Client: Which surface of the target does this binder cover?

Consultant: A mostly helical patch of Mycoplasma large ribosomal subunit protein uL29, mixing hydrophobic and positively charged side chains. All structures and binding changes here are computed, with no measurement to confirm them.

Client: The target sequence is: MIKDLRGYETQEVKNMIIKLKAKLLENRFKLVQGELTNTAIFKETRRTIAQLLTILRERNEKLTAKDWQHYKEISDKKE

The starting 70-residue minibinder is: DSDDEEKEEMIRTIESLIEFVKKQGGNEALYDFLKKLLEFAKNADEDKYDEIKENIADVKDVIRDIYFNQ

Here is the predicted structure of the unmutated complex.
Amino acid sequence: MIKDLRGYETQEVKNMIIKLKAKLLENRFKLVQGELTNTAIFKETRRTIAQLLTILRERNEKLTAKDWQHYKEISDKKE
Amino acid sequence: DSDDEEKEEMIRTIESLIEFVKKQGGNEALYDFLKKLLEFAKNADEDKYDEIKENIADVKDVIRDIYFNQ
Repeated sequence: MIKDLRGYETQEVKNMIIKLKAKLLENRFKLVQGELTNTAIFKETRRTIAQLLTILRERNEKLTAKDWQHYKEISDKKE
Repeated sequence: DSDDEEKEEMIRTIESLIEFVKKQGGNEALYDFLKKLLEFAKNADEDKYDEIKENIADVKDVIRDIYFNQ
């Protein structure tokens, strides 16, 4: 995981949060279905999200609805 | 019995989320996810309920971000 997250521009930070939340949701469902056995990724993903949210707050920035427009692209690519 | 009511509550919650997303339109990936979760919940045994509830909480968080943080 990337630990020097403060080097990313604010828009990159926002995009990373959205991507990680989308992956968290999809990976949770895989766990429910029995398709995923490694649960360590949930803790690491939540930690990274919390760090990125802290960076946004330090910059006095918030996620907006415009930021979430990329969610459909991320879901379609399944990365 | 109380397990049947718990299952029915989970189902009603997921159905409410599906109807909300359906009314909003334009988010096919989220709608598809909720439909899959609904079918899984309908067929799930009680040992899956806690994980299903966590998945419901996760999807509510995404829905809140998409529709209520505008």

In binder helix 3, V59 rests on target L25, while D65 forms a salt bridge with target K21 and touches W68. What does V59→L + D65→Y do?

Consultant: It is predicted to impair binding. No reliable pose emerges, so losing the salt bridge is only a possible cause.

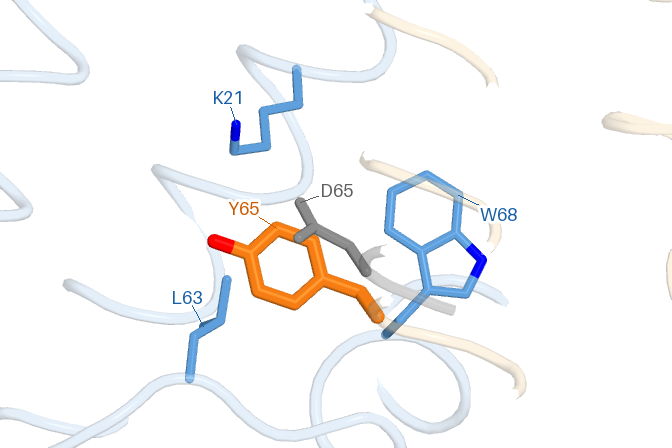
D65→Y near target K21, L63 and W68, with the old side chain gray, the new one orange and target residues blue. Only one of the repeated predictions is pictured each time, with dashes for its possible hydrogen bonds; the text follows the consensus of the predictions, so the two can differ.

Client: And K48→Y + V62→I? K48 grazes target V32, and V62 lies against W68.

Consultant: This variant is predicted to bind more weakly. Its placement is uncertain, so contacts cannot explain why.

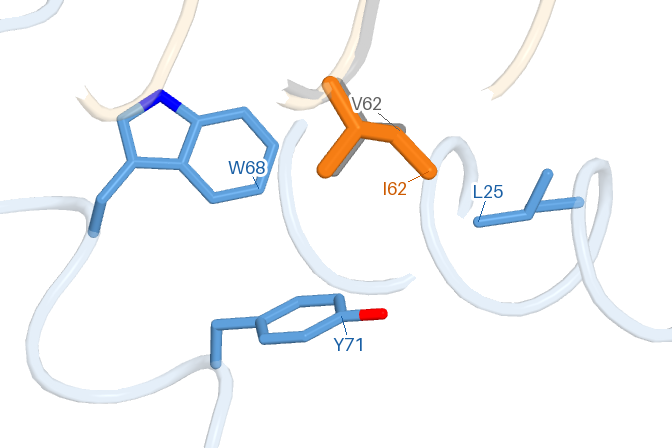
V62→I laid onto the earlier pose, near target L25, W68 and Y71.

Client: What about A29→D + F40→V in helix 2? A29 has no steady partner, and F40 covers target F29, V32 and Q33.

Consultant: The pair is predicted to improve binding and becomes the working design. D29 nestles against target Y71 and K72, hydrogen bonding to their backbone. V40 keeps target F29, and binder I52 reaches V32. The new hydrogen bonds plausibly help, though neither replacement is isolated.

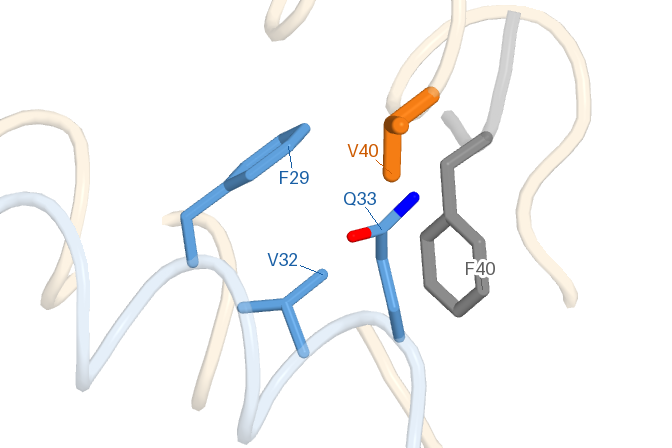
F40→V beside target F29, V32 and Q33.

Client: Next is L30→W + K36→Y + V40→Q. L30 brushes target Y71, K36 sits near the like-charged K72, and V40 touches F29.

Consultant: These are expected to reduce affinity greatly, and no dependable pose results. Added bulk, or a polar amide beside target F29, could be responsible.

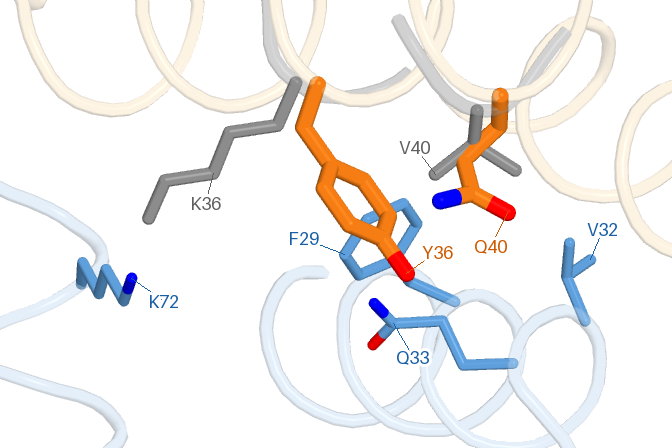
K36→Y + V40→Q laid onto the earlier pose, near target F29, V32, Q33 and K72.

Client: D29 holds that target backbone, and E54 leans on target R28. What about D29→P + E54→Q?

Consultant: This is predicted to be damaging. Q54 hydrogen bonds to R28, but P29 merely rests on Y71. Proline's side chain cannot hydrogen bond, which may explain the loss.

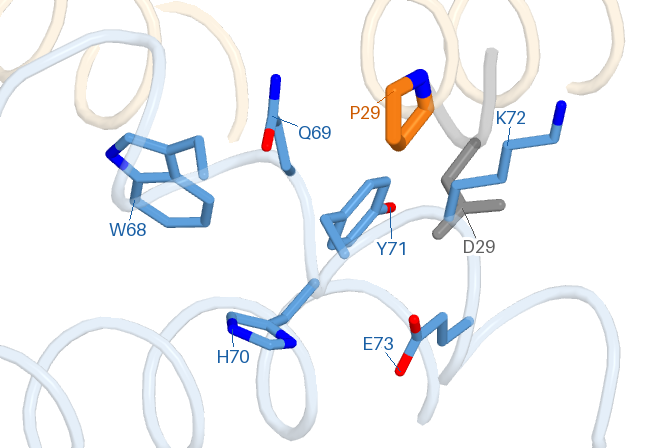
D29→P beside target residues W68 through E73.

Client: And D29→E + F33→R + E51→D? D29 grips target Y71 and K72, F33 covers L25, E26 and F29, and E51 touches L31.

Consultant: The variant is predicted to bind more weakly. D51 keeps L31, but E29 and R33 make only glancing contacts. Glutamate may overreach the backbone site, and arginine probably suits the hydrophobic patch poorly.

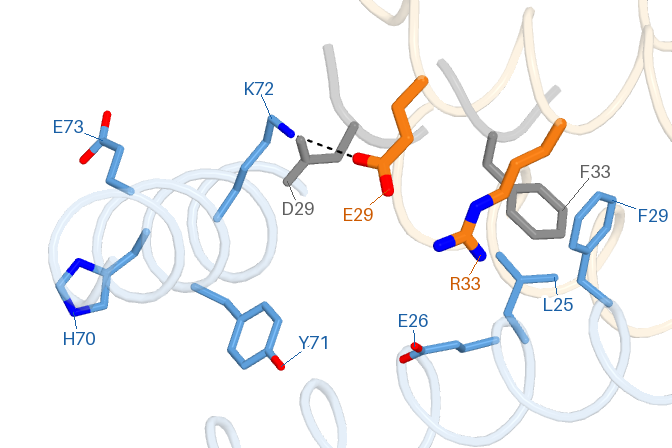
F33→R + D29→E near target L25, E26, F29, Y71 and K72.

Client: F33→N + E51→K + N55→F revisits two of those positions. N55 touches target R28 and F29 and hydrogen bonds to the backbone of L25 and F29. What happens?

Consultant: The set is predicted to be tolerated, without gain, so the working design stays. N33 loses steady contact, K51 keeps L31, and F55 spreads over L25, R28, F29 and V32. One ring may compensate for losing the other.

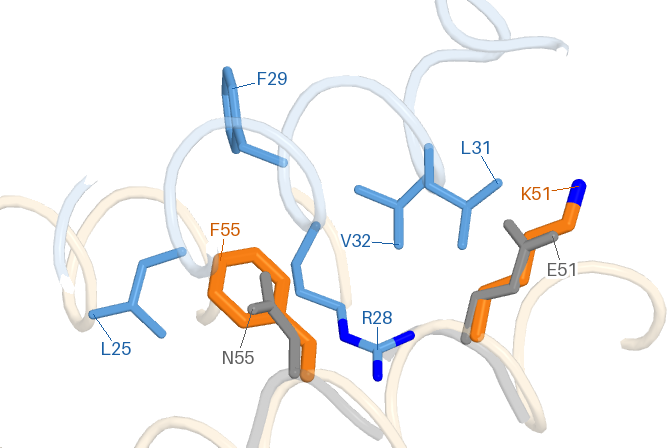
N55→F + E51→K with target L25, R28, F29, L31 and V32.

Client: What about N27→Q + E51→D? Loop residue N27 skims target W68, Q69 and Y71, and E51 touches L31.

Consultant: This variant is predicted to bind more tightly and is carried forward. Q27 hydrogen bonds to the backbone of target A65, and D51 touches both L31 and V32. Glutamine's extra reach may be what helps.

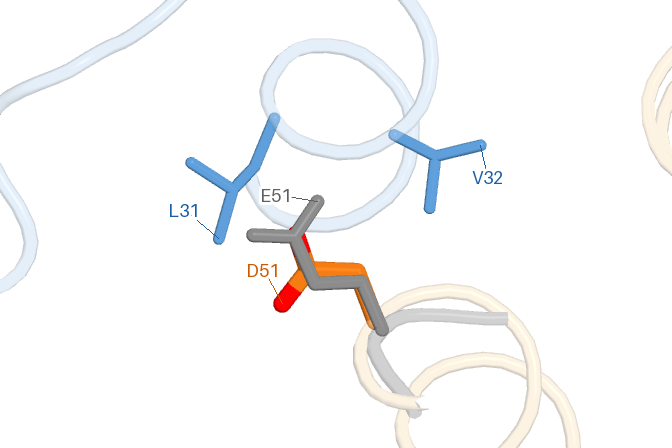
E51→D beside target L31 and V32.

Client: And L37→F + N55→L + V59→I? L37 meets target F29, N55 has its backbone hydrogen bonds, and V59 meets L25.

Consultant: Together they are expected to enhance affinity, and all are kept. F37 stays on F29, L55 lies across L25, R28 and F29, and I59 only grazes L25. Target R28 swaps its salt bridge from binder D58 to D51. Hydrophobic packing seems to outweigh the lost hydrogen bonds.

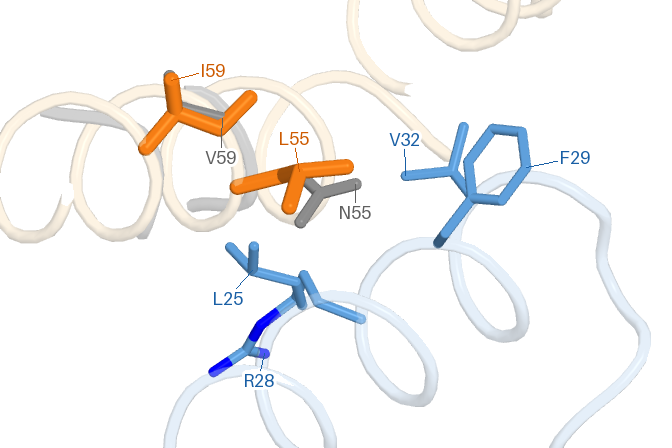
N55→L + V59→I with target L25, R28, F29 and V32.

Client: Neither D50 nor K60 steadily touches the target. What does D50→K + K60→L do?

Consultant: It is predicted to be advantageous and joins the working design. Neither new residue makes steady contact, although binder E54 gains a salt bridge to target R28. The benefit is presumably indirect.

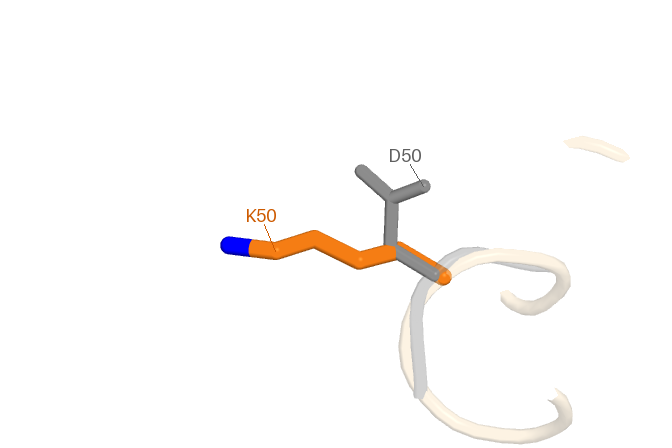
D50→K, with no target residue close enough to draw.

Client: D51 and E54 both pair with target R28, and D51 also touches L31 and V32. What about D51→Y + E54→Q?

Consultant: Predicted binding is about unchanged, and the variant is not kept. Y51 retains L31 and V32, while Q54 hydrogen bonds to R28. That bond and added packing elsewhere may offset the lost salt bridges.

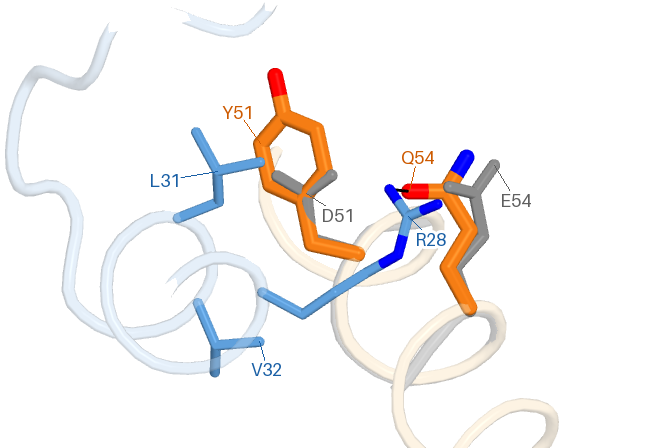
D51→Y + E54→Q beside target R28, L31 and V32.

Client: And Q27→F + F33→D? Q27 bonds to target A65, and F33 covers L25 and F29.

Consultant: This is predicted to impair binding severely. F27 settles on target W68 and Q69, and D33 pairs with K72. These apparently cannot replace the backbone bond and hydrophobic cover.

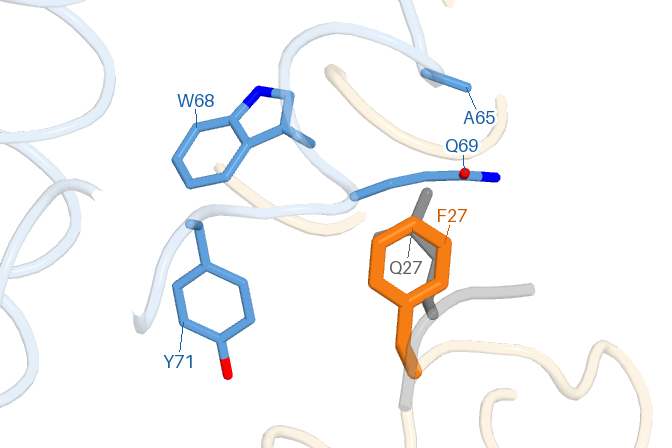
Q27→F near target A65, W68, Q69 and Y71.

Client: What of F33→L + K36→E, replacing that same ring and a lysine that brushes target F29?

Consultant: The pair is expected to reduce affinity. E36 rests on F29, but L33 reaches only L25, suggesting that leucine is too small to span both.

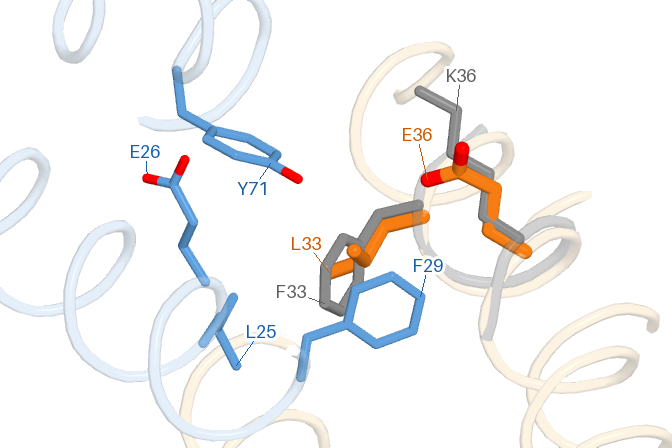
F33→L + K36→E near target L25, E26, F29 and Y71.

Client: Q27 bonds to target A65, and I66 touches A65 and W68. How does Q27→N + I66→Q fare?

Consultant: It is predicted to bind far more weakly. N27 only grazes target K72, Q66 keeps just W68, and binder D29 loses its backbone bonds. Releasing A65 may loosen this whole region.

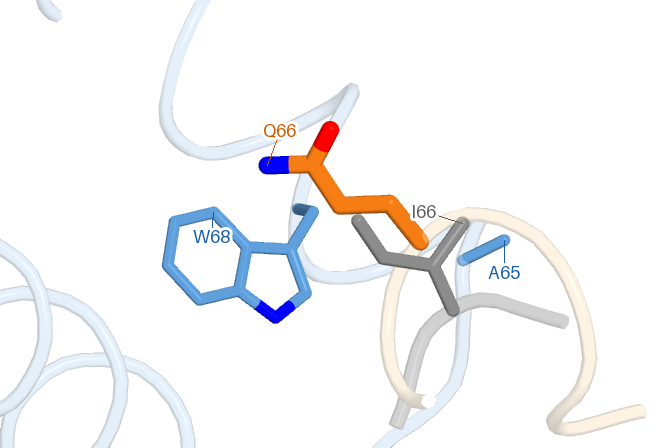
I66→Q beside target A65 and W68.

Client: And F37→W + K48→R, where F37 meets target F29 and K48 meets V32?

Consultant: That is predicted to be highly damaging. Yet W37 adds contact with V32, and R48 hydrogen bonds to the backbone of L31 and V32. The contacts do not explain this result.

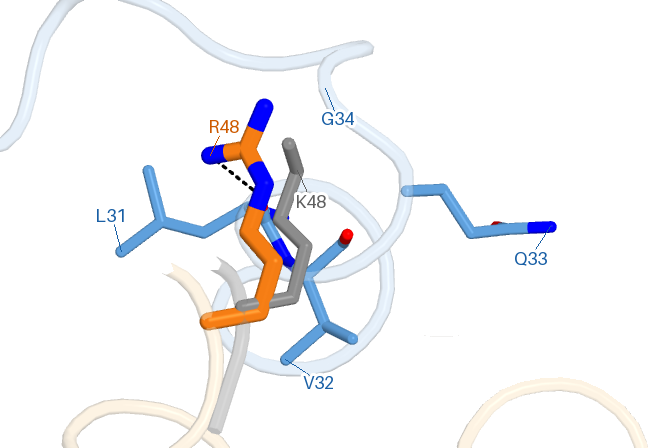
K48→R near target L31, V32, Q33 and G34.

Client: Q27 and D29 bond to the target backbone at A65, Y71 and K72. What about Q27→T + D29→W?

Consultant: The variant is predicted to bind more weakly. T27 has no steady partner, and W29 lies on target L25 and W68. The new packing seems a poor trade for those hydrogen bonds.

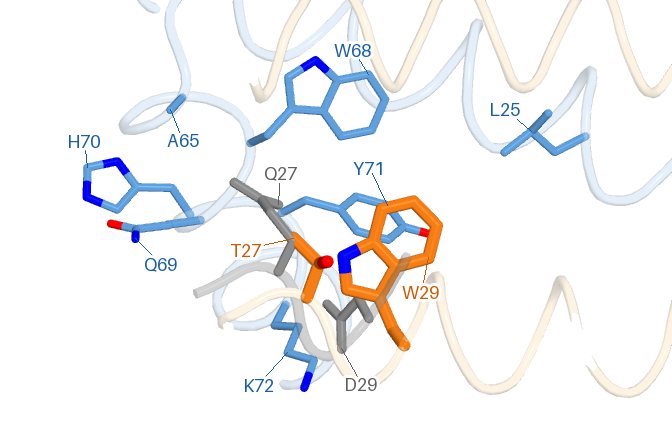
D29→W + Q27→T near target L25, A65, W68, Y71 and K72.

Client: And L30→A + I52→K + L55→V? L30 skims target Y71, I52 touches V32, and L55 spans L25, R28 and F29.

Consultant: These are expected to reduce affinity sharply. No trustworthy pose emerges, but shrinking two hydrophobic side chains and charging another could undermine packing.

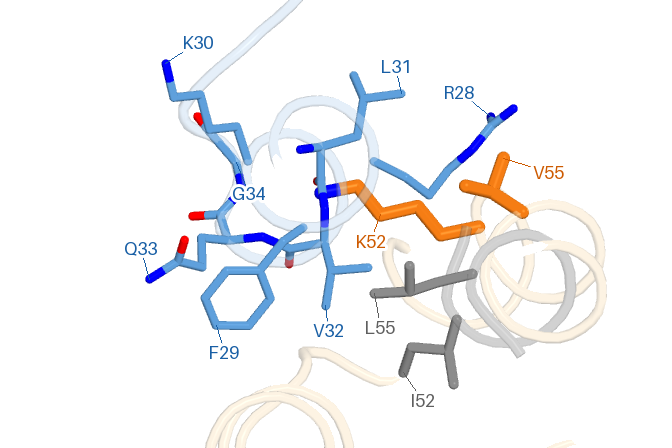
L55→V + I52→K laid onto the earlier pose, near target residues R28 through G34.

Client: What about Q27→N + D51→F? Q27 holds target A65, while D51 pairs with R28 and touches L31 and V32.

Consultant: This is predicted to impair binding greatly. N27 just brushes K72, F51 keeps only L31, and binder D29 again loses its backbone bonds. The repetition points toward Q27→N, although those bonds coexist with N27 in an earlier working design.

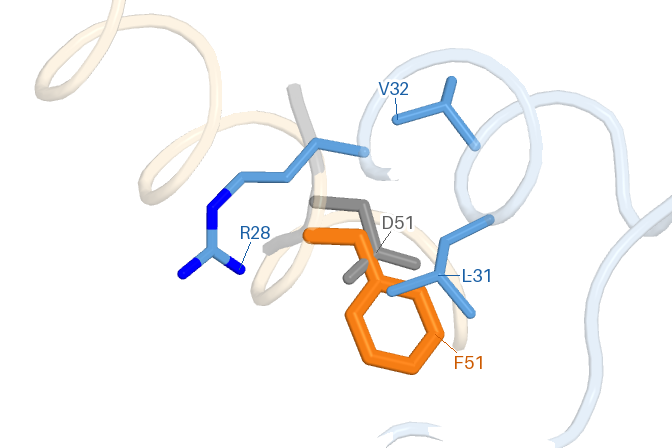
D51→F beside target R28, L31 and V32.

Client: And F33→N + D58→A? F33 covers target L25 and F29, and D58 forms a salt bridge with R46.

Consultant: The variant is predicted to bind much more weakly. N33 keeps only F29, A58 grazes L25 and R28, and binder Q27 and D29 lose their bonds to A65 and Y71. Since F33→N is tolerated in the variant with F55, the lost salt bridge or the absence of that ring may matter.

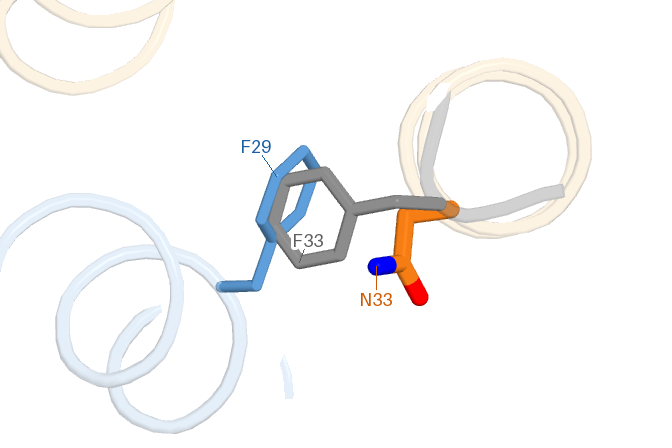
F33→N near target F29, with the old binder laid onto the new pose.

Client: Which design is best overall?

Consultant: The one carrying N27→Q + A29→D + L37→F + F40→V + D50→K + E51→D + N55→L + V59→I + K60→L. It is predicted to bind far more tightly than the start, with a confidently modelled interface.

Its sequence is: DSDDEEKEEMIRTIESLIEFVKKQGGQEDLYDFLKKFLEVAKNADEDKYKDIKELIADILDVIRDIYFNQ

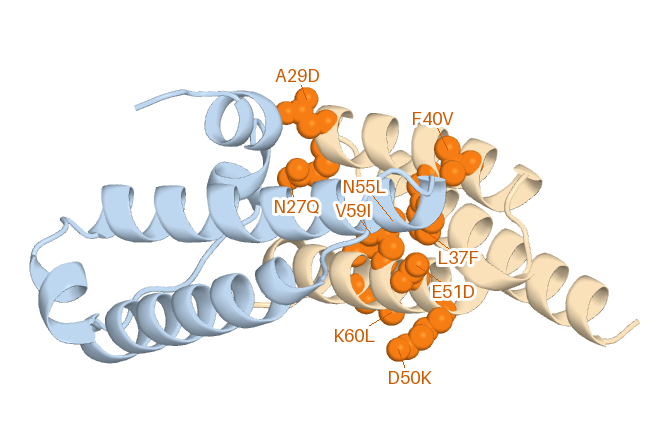
The final complex, target pale blue and binder pale orange, with side chains that differ from the start as orange spheres.

Client: What does this target want from a binder?

Consultant: The predictions favor hydrophobic cover over target L25, F29 and V32, supplied by binder F33, F37, V40, I52 and L55, with V62 and I66 against target W68. They also favor polar side chains of suitable length, binder Q27 and D29, reaching the target backbone at A65, Y71 and K72. Binder acids meet the target's positive charges: D51 and E54 at R28, D58 at R46, and D61 and D65 at K21, though the pair at R28 appears replaceable.

Because replacements come in groups, individual roles remain inferences. Still, the predictions argue against shortening binder position 27, replacing D29, putting charge at 33 or 52, or assuming that larger residues at 37 and 48 help because they touch more of the target.